Substitutions in a nanobody directed at an Actinoplanes ankyrin repeat protein

A tryptophan on a loop was the most distinctive residue of the site, lying beside a helical surface of acidic, polar and hydrophobic side chains. The target was an ankyrin repeat domain-containing protein from Actinoplanes, and the binder was a nanobody of 124 residues. All structures and binding outcomes came from computed models of the complex, and none was measured.

Target sequence: MGDAYLAHHAVEMGDLESLREEIANGADIEAVLGNISLLQHALDVEISGIHGGHGMHVDLTALVLAAGADPFRKTGWNEISAVEMAEEGGHWLAVALFRAWGHRDS

Starting nanobody: QVQLVESGGSLVQPGGSLRLSCAASGRTDGIFAMGWFRQAPGKEREFVAAINRSGVITNYADSAKGRFTLSRDNTKNTVYLQMNSLKPDDTAVYYCAAIPFTPGADIIVNPDYWGQGTQVTVSS

Structure prediction before any mutation:
Amino acid sequence: MGDAYLAHHAVEMGDLESLREEIANGADIEAVLGNISLLQHALDVEISGIHGGHGMHVDLTALVLAAGADPFRKTGWNEISAVEMAEEGGHWLAVALFRAWGHRDS
Amino acid sequence: QVQLVESGGSLVQPGGSLRLSCAASGRTDGIFAMGWFRQAPGKEREFVAAINRSGVITNYADSAKGRFTLSRDNTKNTVYLQMNSLKPDDTAVYYCAAIPFTPGADIIVNPDYWGQGTQVTVSS
Repeated sequence: MGDAYLAHHAVEMGDLESLREEIANGADIEAVLGNISLLQHALDVEISGIHGGHGMHVDLTALVLAAGADPFRKTGWNEISAVEMAEEGGHWLAVALFRAWGHRDS
Repeated sequence: QVQLVESGGSLVQPGGSLRLSCAASGRTDGIFAMGWFRQAPGKEREFVAAINRSGVITNYADSAKGRFTLSRDNTKNTVYLQMNSLKPDDTAVYYCAAIPFTPGADIIVNPDYWGQGTQVTVSS
């Protein structure tokens, strides 16, 4: 059922509809492929877009977070969390989103 | 197609420093990660360091950690390897490598693109 391979591909292509479909089909949201988690991959695409002059967007990150990805989990090559990655990459909109996420509940 | 051109290889004394550059040209918008490998005489090519296109995620081989720093200038599609505290064991041809994104791709295992190499020699 849901395929982490196809979810990562959808993120790479910026294809929100395909990403939503793979999540709905039960893709492993926390799967690490190519030394990068799905949430890190979404941030990688968005941060690269910022640096390439394509504006600041948070839609891929928001969808993956809403699907249950843990923004505080340290994983991948250098054991970085999504929060730390957003901070280091200058993605202040994603930082704001993660802060709001961390304040909800309890 | 992606073309990778290394520069900066030189002869240095032990304890010295050297900065290697790798410029990518061609269809660079699809590059997911770039990195460095090296091959000493009589040895197999080995991984040194890699950095993803955002510049935030890095990986260093144990032999490089603490002495080498990889950085990336995305506006120029160029990566730099700053090598400090060089030792004779660092003598090798250094190759730039790059990989486009495919799910599960790992630049350490199977990079798609290679440069021609630049010689680094550490000798007294």

Residues were numbered sequentially along each chain, without an antibody numbering scheme. At the start, the binder's CDR2 loop placed Asn52, Arg53 and Ser54 around target Asp44, and Ala50, Ile57 and Asn59 against the target tryptophan, Trp77. Phe32 of CDR1 met target Ile36, while Phe101 and Pro103 of CDR3 reached the target's N-terminal helical region. Each mutant was made from the best design so far, called the parent sequence, and compared with it. All substitutions were in the binder.

Were the binder to take on p.Phe32Val, the predicted result would be a loss of binding. Phe32 had rested against target Ile36, whereas valine only grazed target Glu12. The shorter side chain probably could not reach the hydrophobic loop residue.

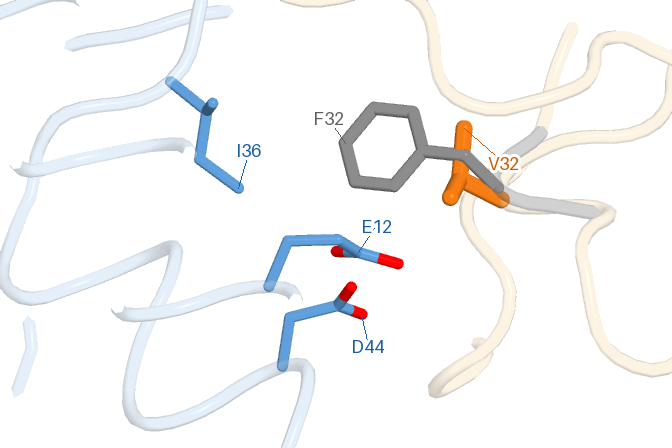
Binder p.Phe32Val, with the old side chain in gray, the new one in orange, and target Glu12, Ile36 and Asp44 in blue. These views use one predicted model apiece and draw its polar contacts as dashes; the description keeps to bonds found in a majority of the models.

The combined p.Ser54Leu and p.Asp106Ser change hurt predicted binding severely. Ser54 had hydrogen-bonded to target Asp44, and Asp106 of CDR3 to target Asn35. The mutant could not be placed reliably on the target, and the effects of the two substitutions could not be separated.

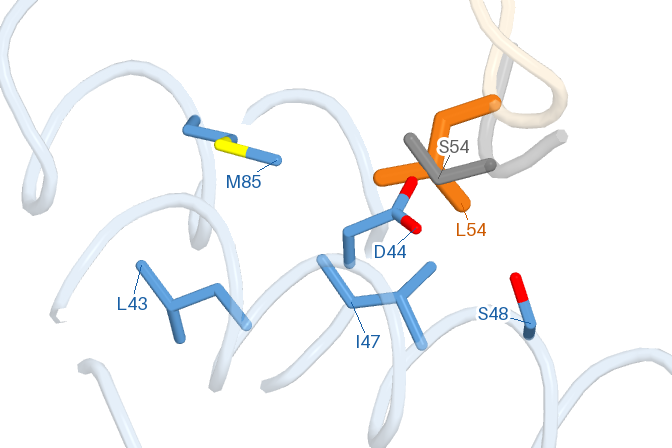
Binder p.Ser54Leu with target Asp44, Ile47 and Ser48.

The modelled interaction between the target and the p.Arg53Tyr mutant suffered greatly. Arg53 had formed salt bridges with target Glu12 and Asp44 and leaned on Ser48. Tyrosine replaced a flexible, charged side chain with a rigid ring that may have fitted poorly, although no dependable pose was available to show this.

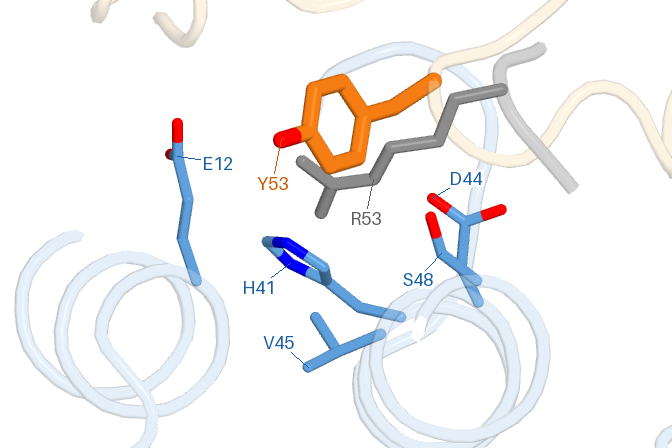
Binder p.Arg53Tyr with target Glu12, Asp44 and Ser48.

Pairing p.Asn52Pro with p.Ser54Tyr was likely a major setback. Both original residues had hydrogen-bonded to target Asp44, and the mutant found no convincing orientation. Proline could have distorted CDR2, or tyrosine could have crowded the target helix.

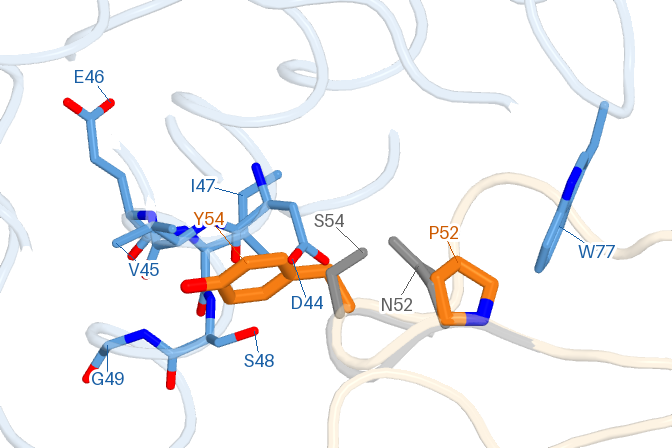
Binder p.Asn52Pro and p.Ser54Tyr, laid onto the parent pose, with target Asp44, Ile47, Ser48 and Trp77.

With p.Ser54Thr, the expected result was essentially no change in binding. Threonine gave up the hydrogen bonds to target Asp44 but stayed against Asp44 and Ile47, and it met target Ser48 as binder Arg53 lost that contact. Added packing may have offset the missing polar bonds. The parent sequence kept serine.

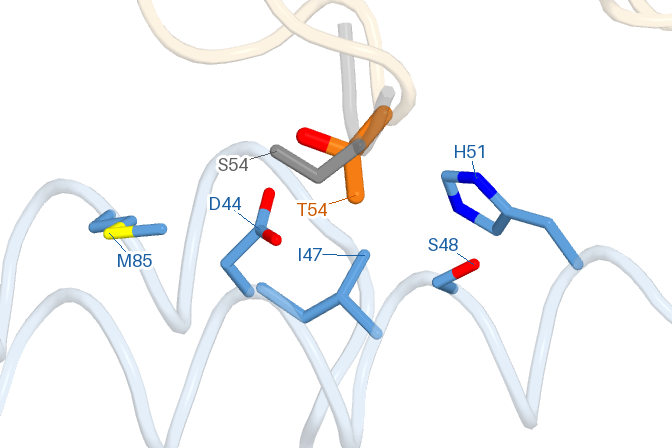
Binder p.Ser54Thr with target Asp44, Ile47 and Ser48.

The p.Ala33Gly change in CDR1 hurt computed binding. Alanine had only brushed target Trp77, and glycine made no lasting contact, while binder Thr58 gained a backbone hydrogen bond to target Asn78. These contacts did not explain the loss; greater loop flexibility was one possibility.

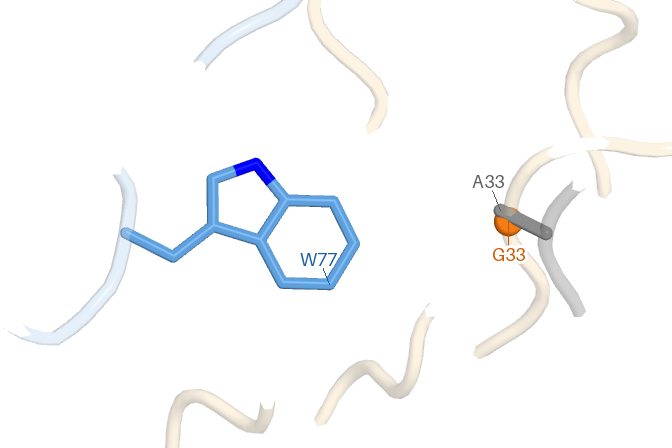
Binder p.Ala33Gly with target Trp77.

The predicted interaction with the mutant carrying p.Arg53Lys and p.Phe101Gln suffered badly. Lysine still touched target Ser48 but, despite its charge, did not reproduce the salt bridges. Glutamine hydrogen-bonded to target Glu12 but lacked the phenyl ring's packing against target His8 and His41. Either substitution could have been responsible.

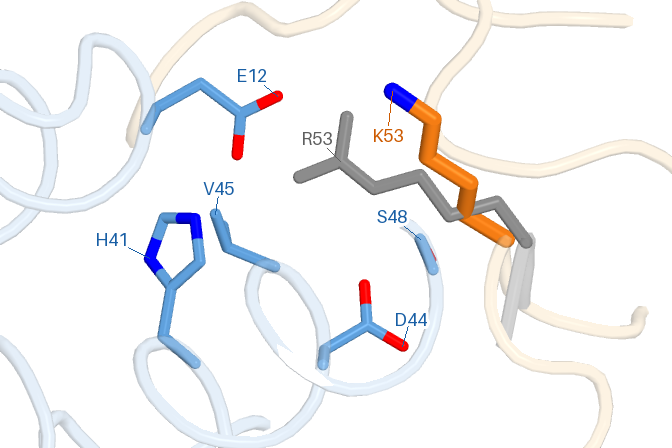
Binder p.Arg53Lys with target Glu12, Asp44 and Ser48.

The p.Asp106Gly substitution was likely a setback. The hydrogen bond to target Asn35 disappeared, and glycine held no steady contact, although binder Ile107 now reached target Gly34. The lost bond or a looser CDR3 backbone may have outweighed that gain.

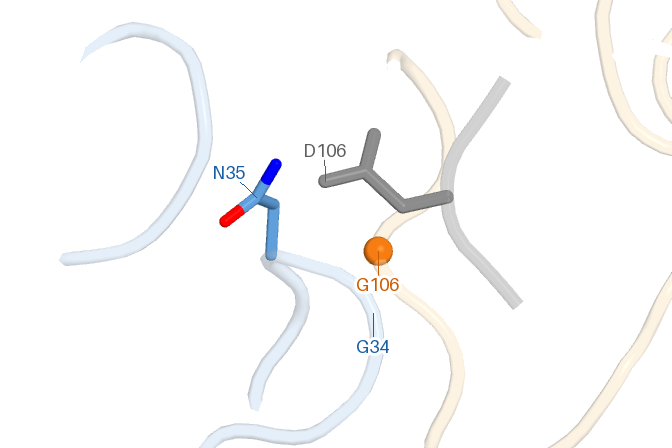
Binder p.Asp106Gly with target Gly34 and Asn35.

Were the binder to take on p.Ile57Phe, the predicted result would be improved binding. Phenylalanine preserved the contacts with target Ile36, Gln40, Trp77 and Met85 and extended to Ile80, suggesting that the larger ring filled this mostly hydrophobic patch better. Binder Phe32 and Ala33 also settled against target Trp77, and binder Thr58 gained a backbone hydrogen bond to target Asn78. Among the losses were the backbone bond from binder Ser54 to target Asp44 and the bond from binder Asp106 to target Asn35, so neither appeared essential. This mutant became the parent sequence.

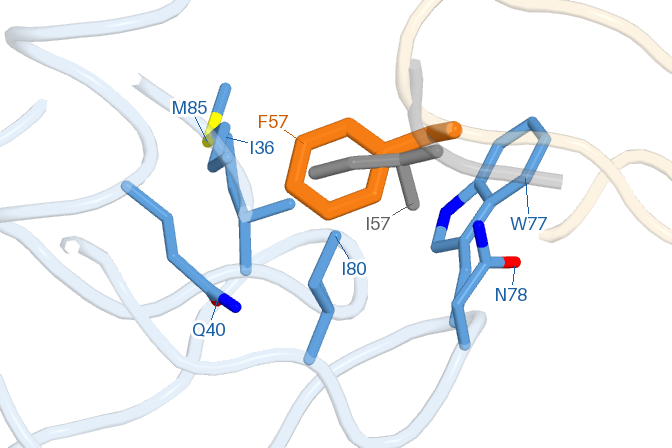
Binder p.Ile57Phe with target Ile36, Gln40, Trp77, Ile80 and Met85.

The joint p.Phe101Leu and p.Asp106Leu change hurt modelled binding severely. Phe101 had lain against target His8, Leu33, Ile36 and His41, whereas Asp106 by now scarcely reached target Asn35. Loss of the aromatic ring was therefore a plausible cause, but the mutant had no reliable pose and neither substitution was tested alone.

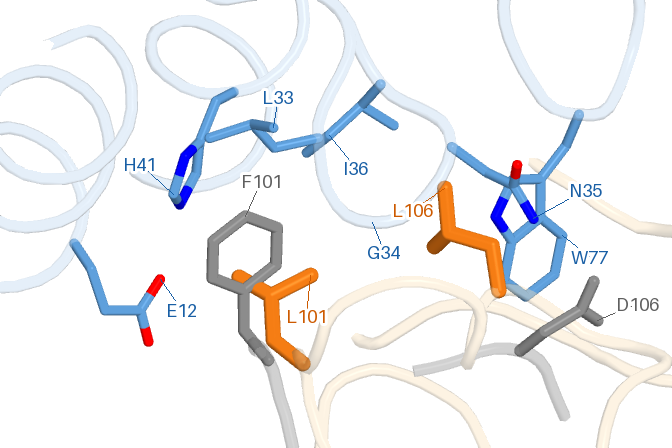
Binder p.Phe101Leu and p.Asp106Leu, laid onto the parent pose, with target Leu33, Asn35, Ile36 and His41.

The computed interaction between the target and the p.Arg53Ser mutant benefited. Serine gave up the salt bridges to target Glu12 and Asp44 and only skimmed Asp44 and Ser48. However, binder Ser54 regained its backbone bond to target Asp44, binder Val56 met target Ile47, and binder Phe32 traded target Trp77 for Gly34. A small residue may have let CDR2 seat better on the helix, and exposed salt bridges often yield little once the cost of shedding water is paid. The substitution was carried forward.

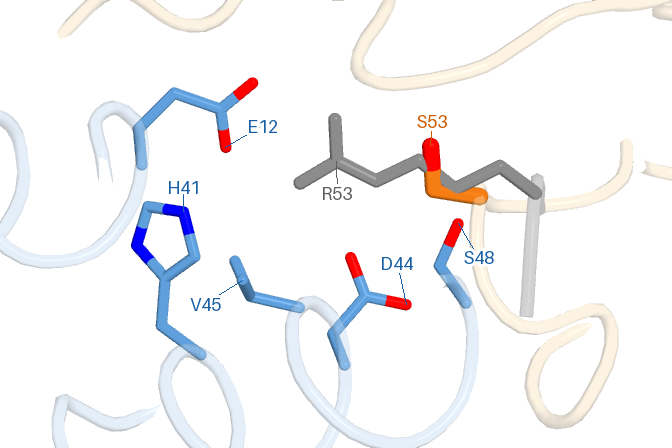
Binder p.Arg53Ser with target Glu12, Asp44 and Ser48.

Combining p.Ser53Thr with p.Ser54Tyr was likely a large setback. Ser54 had hydrogen-bonded to target Asp44 and, through the backbone, His51, and no trustworthy complex emerged after the change. Every mutant with leucine or tyrosine at binder position 54 had now fared poorly, which suggested limited room, although each carried a second substitution.

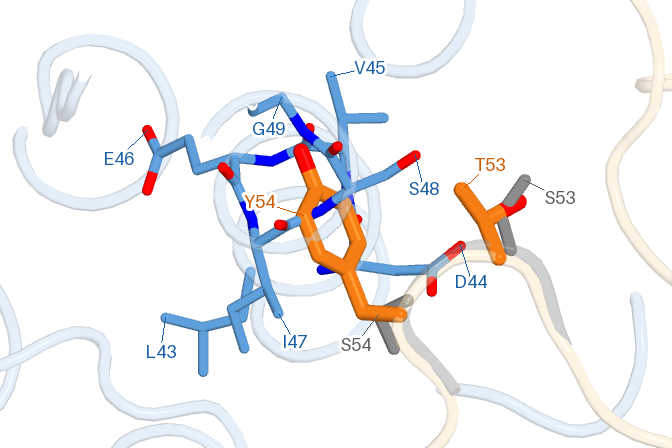
Binder p.Ser53Thr and p.Ser54Tyr, laid onto the parent pose, with target Asp44, Ile47 and Ser48.

With p.Phe32Thr, the expected result was a large loss of binding. The ring had covered target Gly34, Ile36 and His41, while threonine made only glancing contact with target Glu12. Renewed packing of binder Asn59 on target Trp77 did not compensate. As with valine, a short branched side chain seemed unable to span the gap.

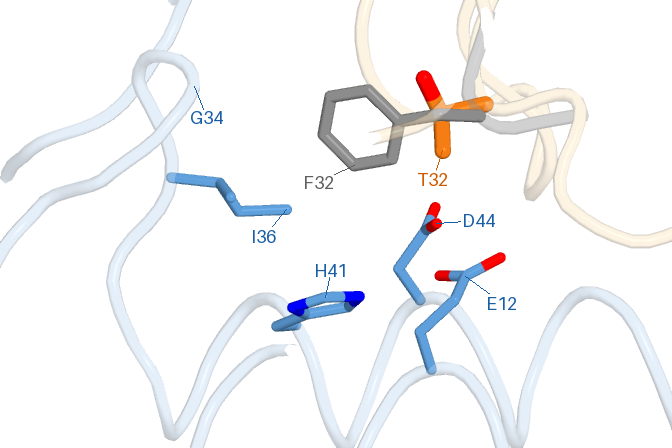
Binder p.Phe32Thr with target Glu12, Gly34, Ile36 and His41.

The paired p.Asn52Gly and p.Ala105Pro change hurt predicted binding. Asn52 had bonded to target Asp44 and rested on Trp77, and glycine hardly reached either. Position 105 in CDR3 stayed peripheral, its faint contact moving from target Gly34 to Asn35. An unfilled space at binder position 52 was a reasonable explanation, although proline could also have strained CDR3.

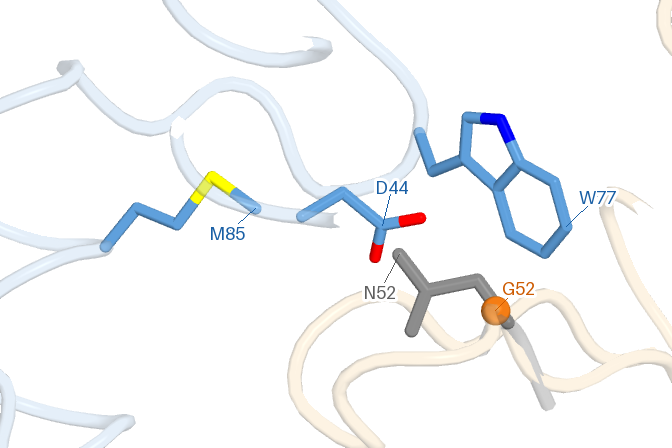
Binder p.Asn52Gly with target Asp44, Trp77 and Met85.

The modelled interaction with the p.Pro103Met mutant suffered greatly. Methionine still lay against target Tyr5, but the main-chain hydrogen bond with target Gly34 was gone. Binder Phe32 also left Gly34, and binder Val56 left target Ile47 and Glu88, despite some new CDR2 contacts. Proline's rigid ring may have held CDR3 in a shape that suited the wider interface.

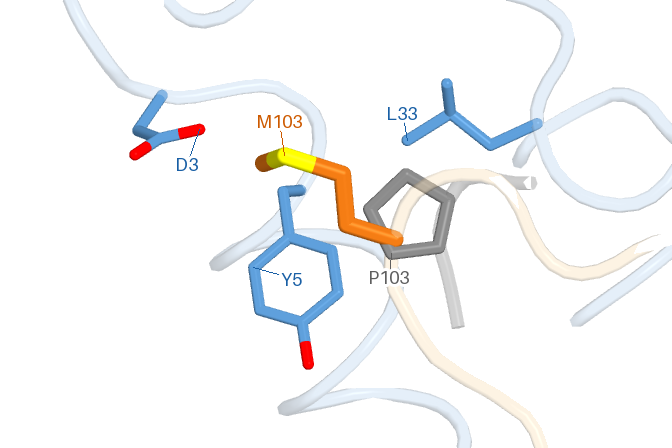
Binder p.Pro103Met with target Asp3, Tyr5 and Leu33.

Together, p.Asn52Ile and p.Ala105Met were likely an improvement. Isoleucine exchanged the hydrogen bond to target Asp44 for packing against Ile36 and Asp44 while remaining on Trp77. Methionine, like alanine, merely brushed target Gly34. Binder Asn59 and Ile107 gained contact with target Trp77, and binder Phe57 with target Gly76, although the backbone bond from binder Thr58 was lost. The contacts pointed to better hydrophobic filling by Ile52, but no mutant isolated its effect. Both substitutions entered the parent sequence.

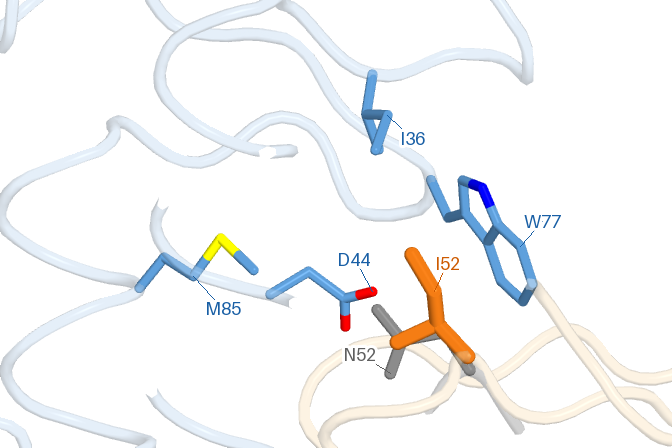
Binder p.Asn52Ile with target Ile36, Asp44, Trp77 and Met85.

Were the binder to take on p.Ser53Gly, the predicted result would be a large loss of binding. In this parent sequence Ser53 hydrogen-bonded to target Ser48, a bond that glycine did not keep. Binder Ile52 and Ser54 also ceased to pack against target Asp44, and Ser54 exchanged its backbone bond to target His51 for one to Ser48. Removing the side chain apparently disturbed the seating of CDR2.

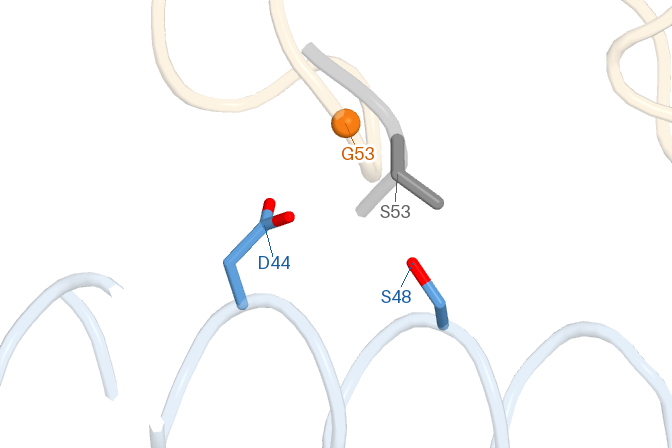
Binder p.Ser53Gly with target Asp44 and Ser48.

The p.Ile107Val change in CDR3 was about neutral for computed binding. Valine remained against target Trp77, suggesting that the extra carbon of isoleucine added little, and binder Val56 lost contact with target Glu88 at no evident cost. The parent sequence kept isoleucine.

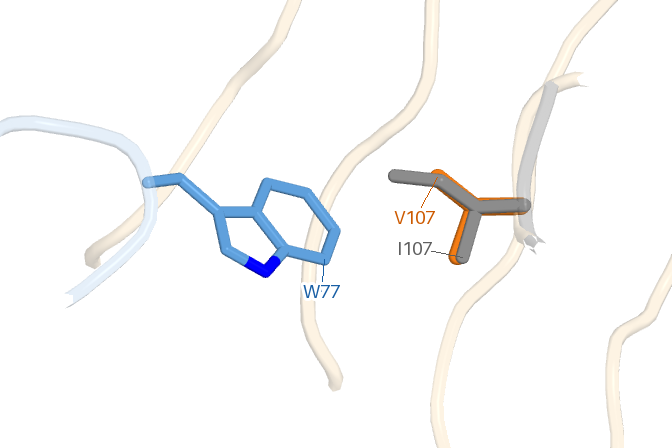
Binder p.Ile107Val with target Trp77.

The best design carried p.Asn52Ile, p.Arg53Ser, p.Ile57Phe and p.Ala105Met. Its predicted binding was far better than that of the starting nanobody, and its interface was modelled with confidence. The framework also took part, with binder Asn74 hydrogen-bonding to target Ser48 and binder Thr75 resting on target Gly52.

Final nanobody: QVQLVESGGSLVQPGGSLRLSCAASGRTDGIFAMGWFRQAPGKEREFVAAIISSGVFTNYADSAKGRFTLSRDNTKNTVYLQMNSLKPDDTAVYYCAAIPFTPGMDIIVNPDYWGQGTQVTVSS

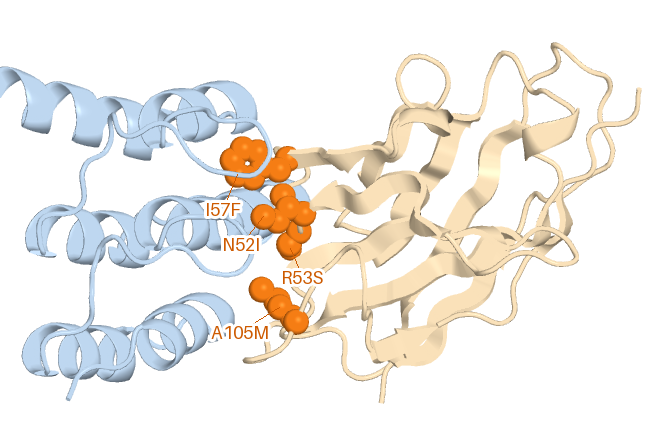
The final complex, with the target in pale blue, the binder in pale orange and side chains that differ from the start as orange spheres.

Overall, the predictions favored a binder that covered target Trp77 and Ile36 with hydrophobic side chains. On the binder, this meant phenylalanine at 57, reaching across to target Ile80 and Met85, phenylalanine at 32, alanine over glycine at 33, and either isoleucine or valine at 107. Isoleucine at 52 was favored in combination with methionine at 105. Along the target helix bearing Asp44 and Ser48, the models preferred small hydroxyl residues: serine at binder position 53, even over a salt-bridging arginine, and serine at 54, where threonine was tolerated in the starting design. In CDR3, they favored keeping Pro103 against target Tyr5 and, on evidence from double mutants only, Phe101 against target His8 and His41.

The predictions disfavored short branched residues at binder position 32, tyrosine at 53, methionine at 103 and probably bulky residues at 54. Every mutant that introduced glycine into a binding loop also fared worse. Charge matching with the acidic target residues appeared dispensable, and the preferred binder instead combined aromatic packing on the target loops with small polar side chains against the helix.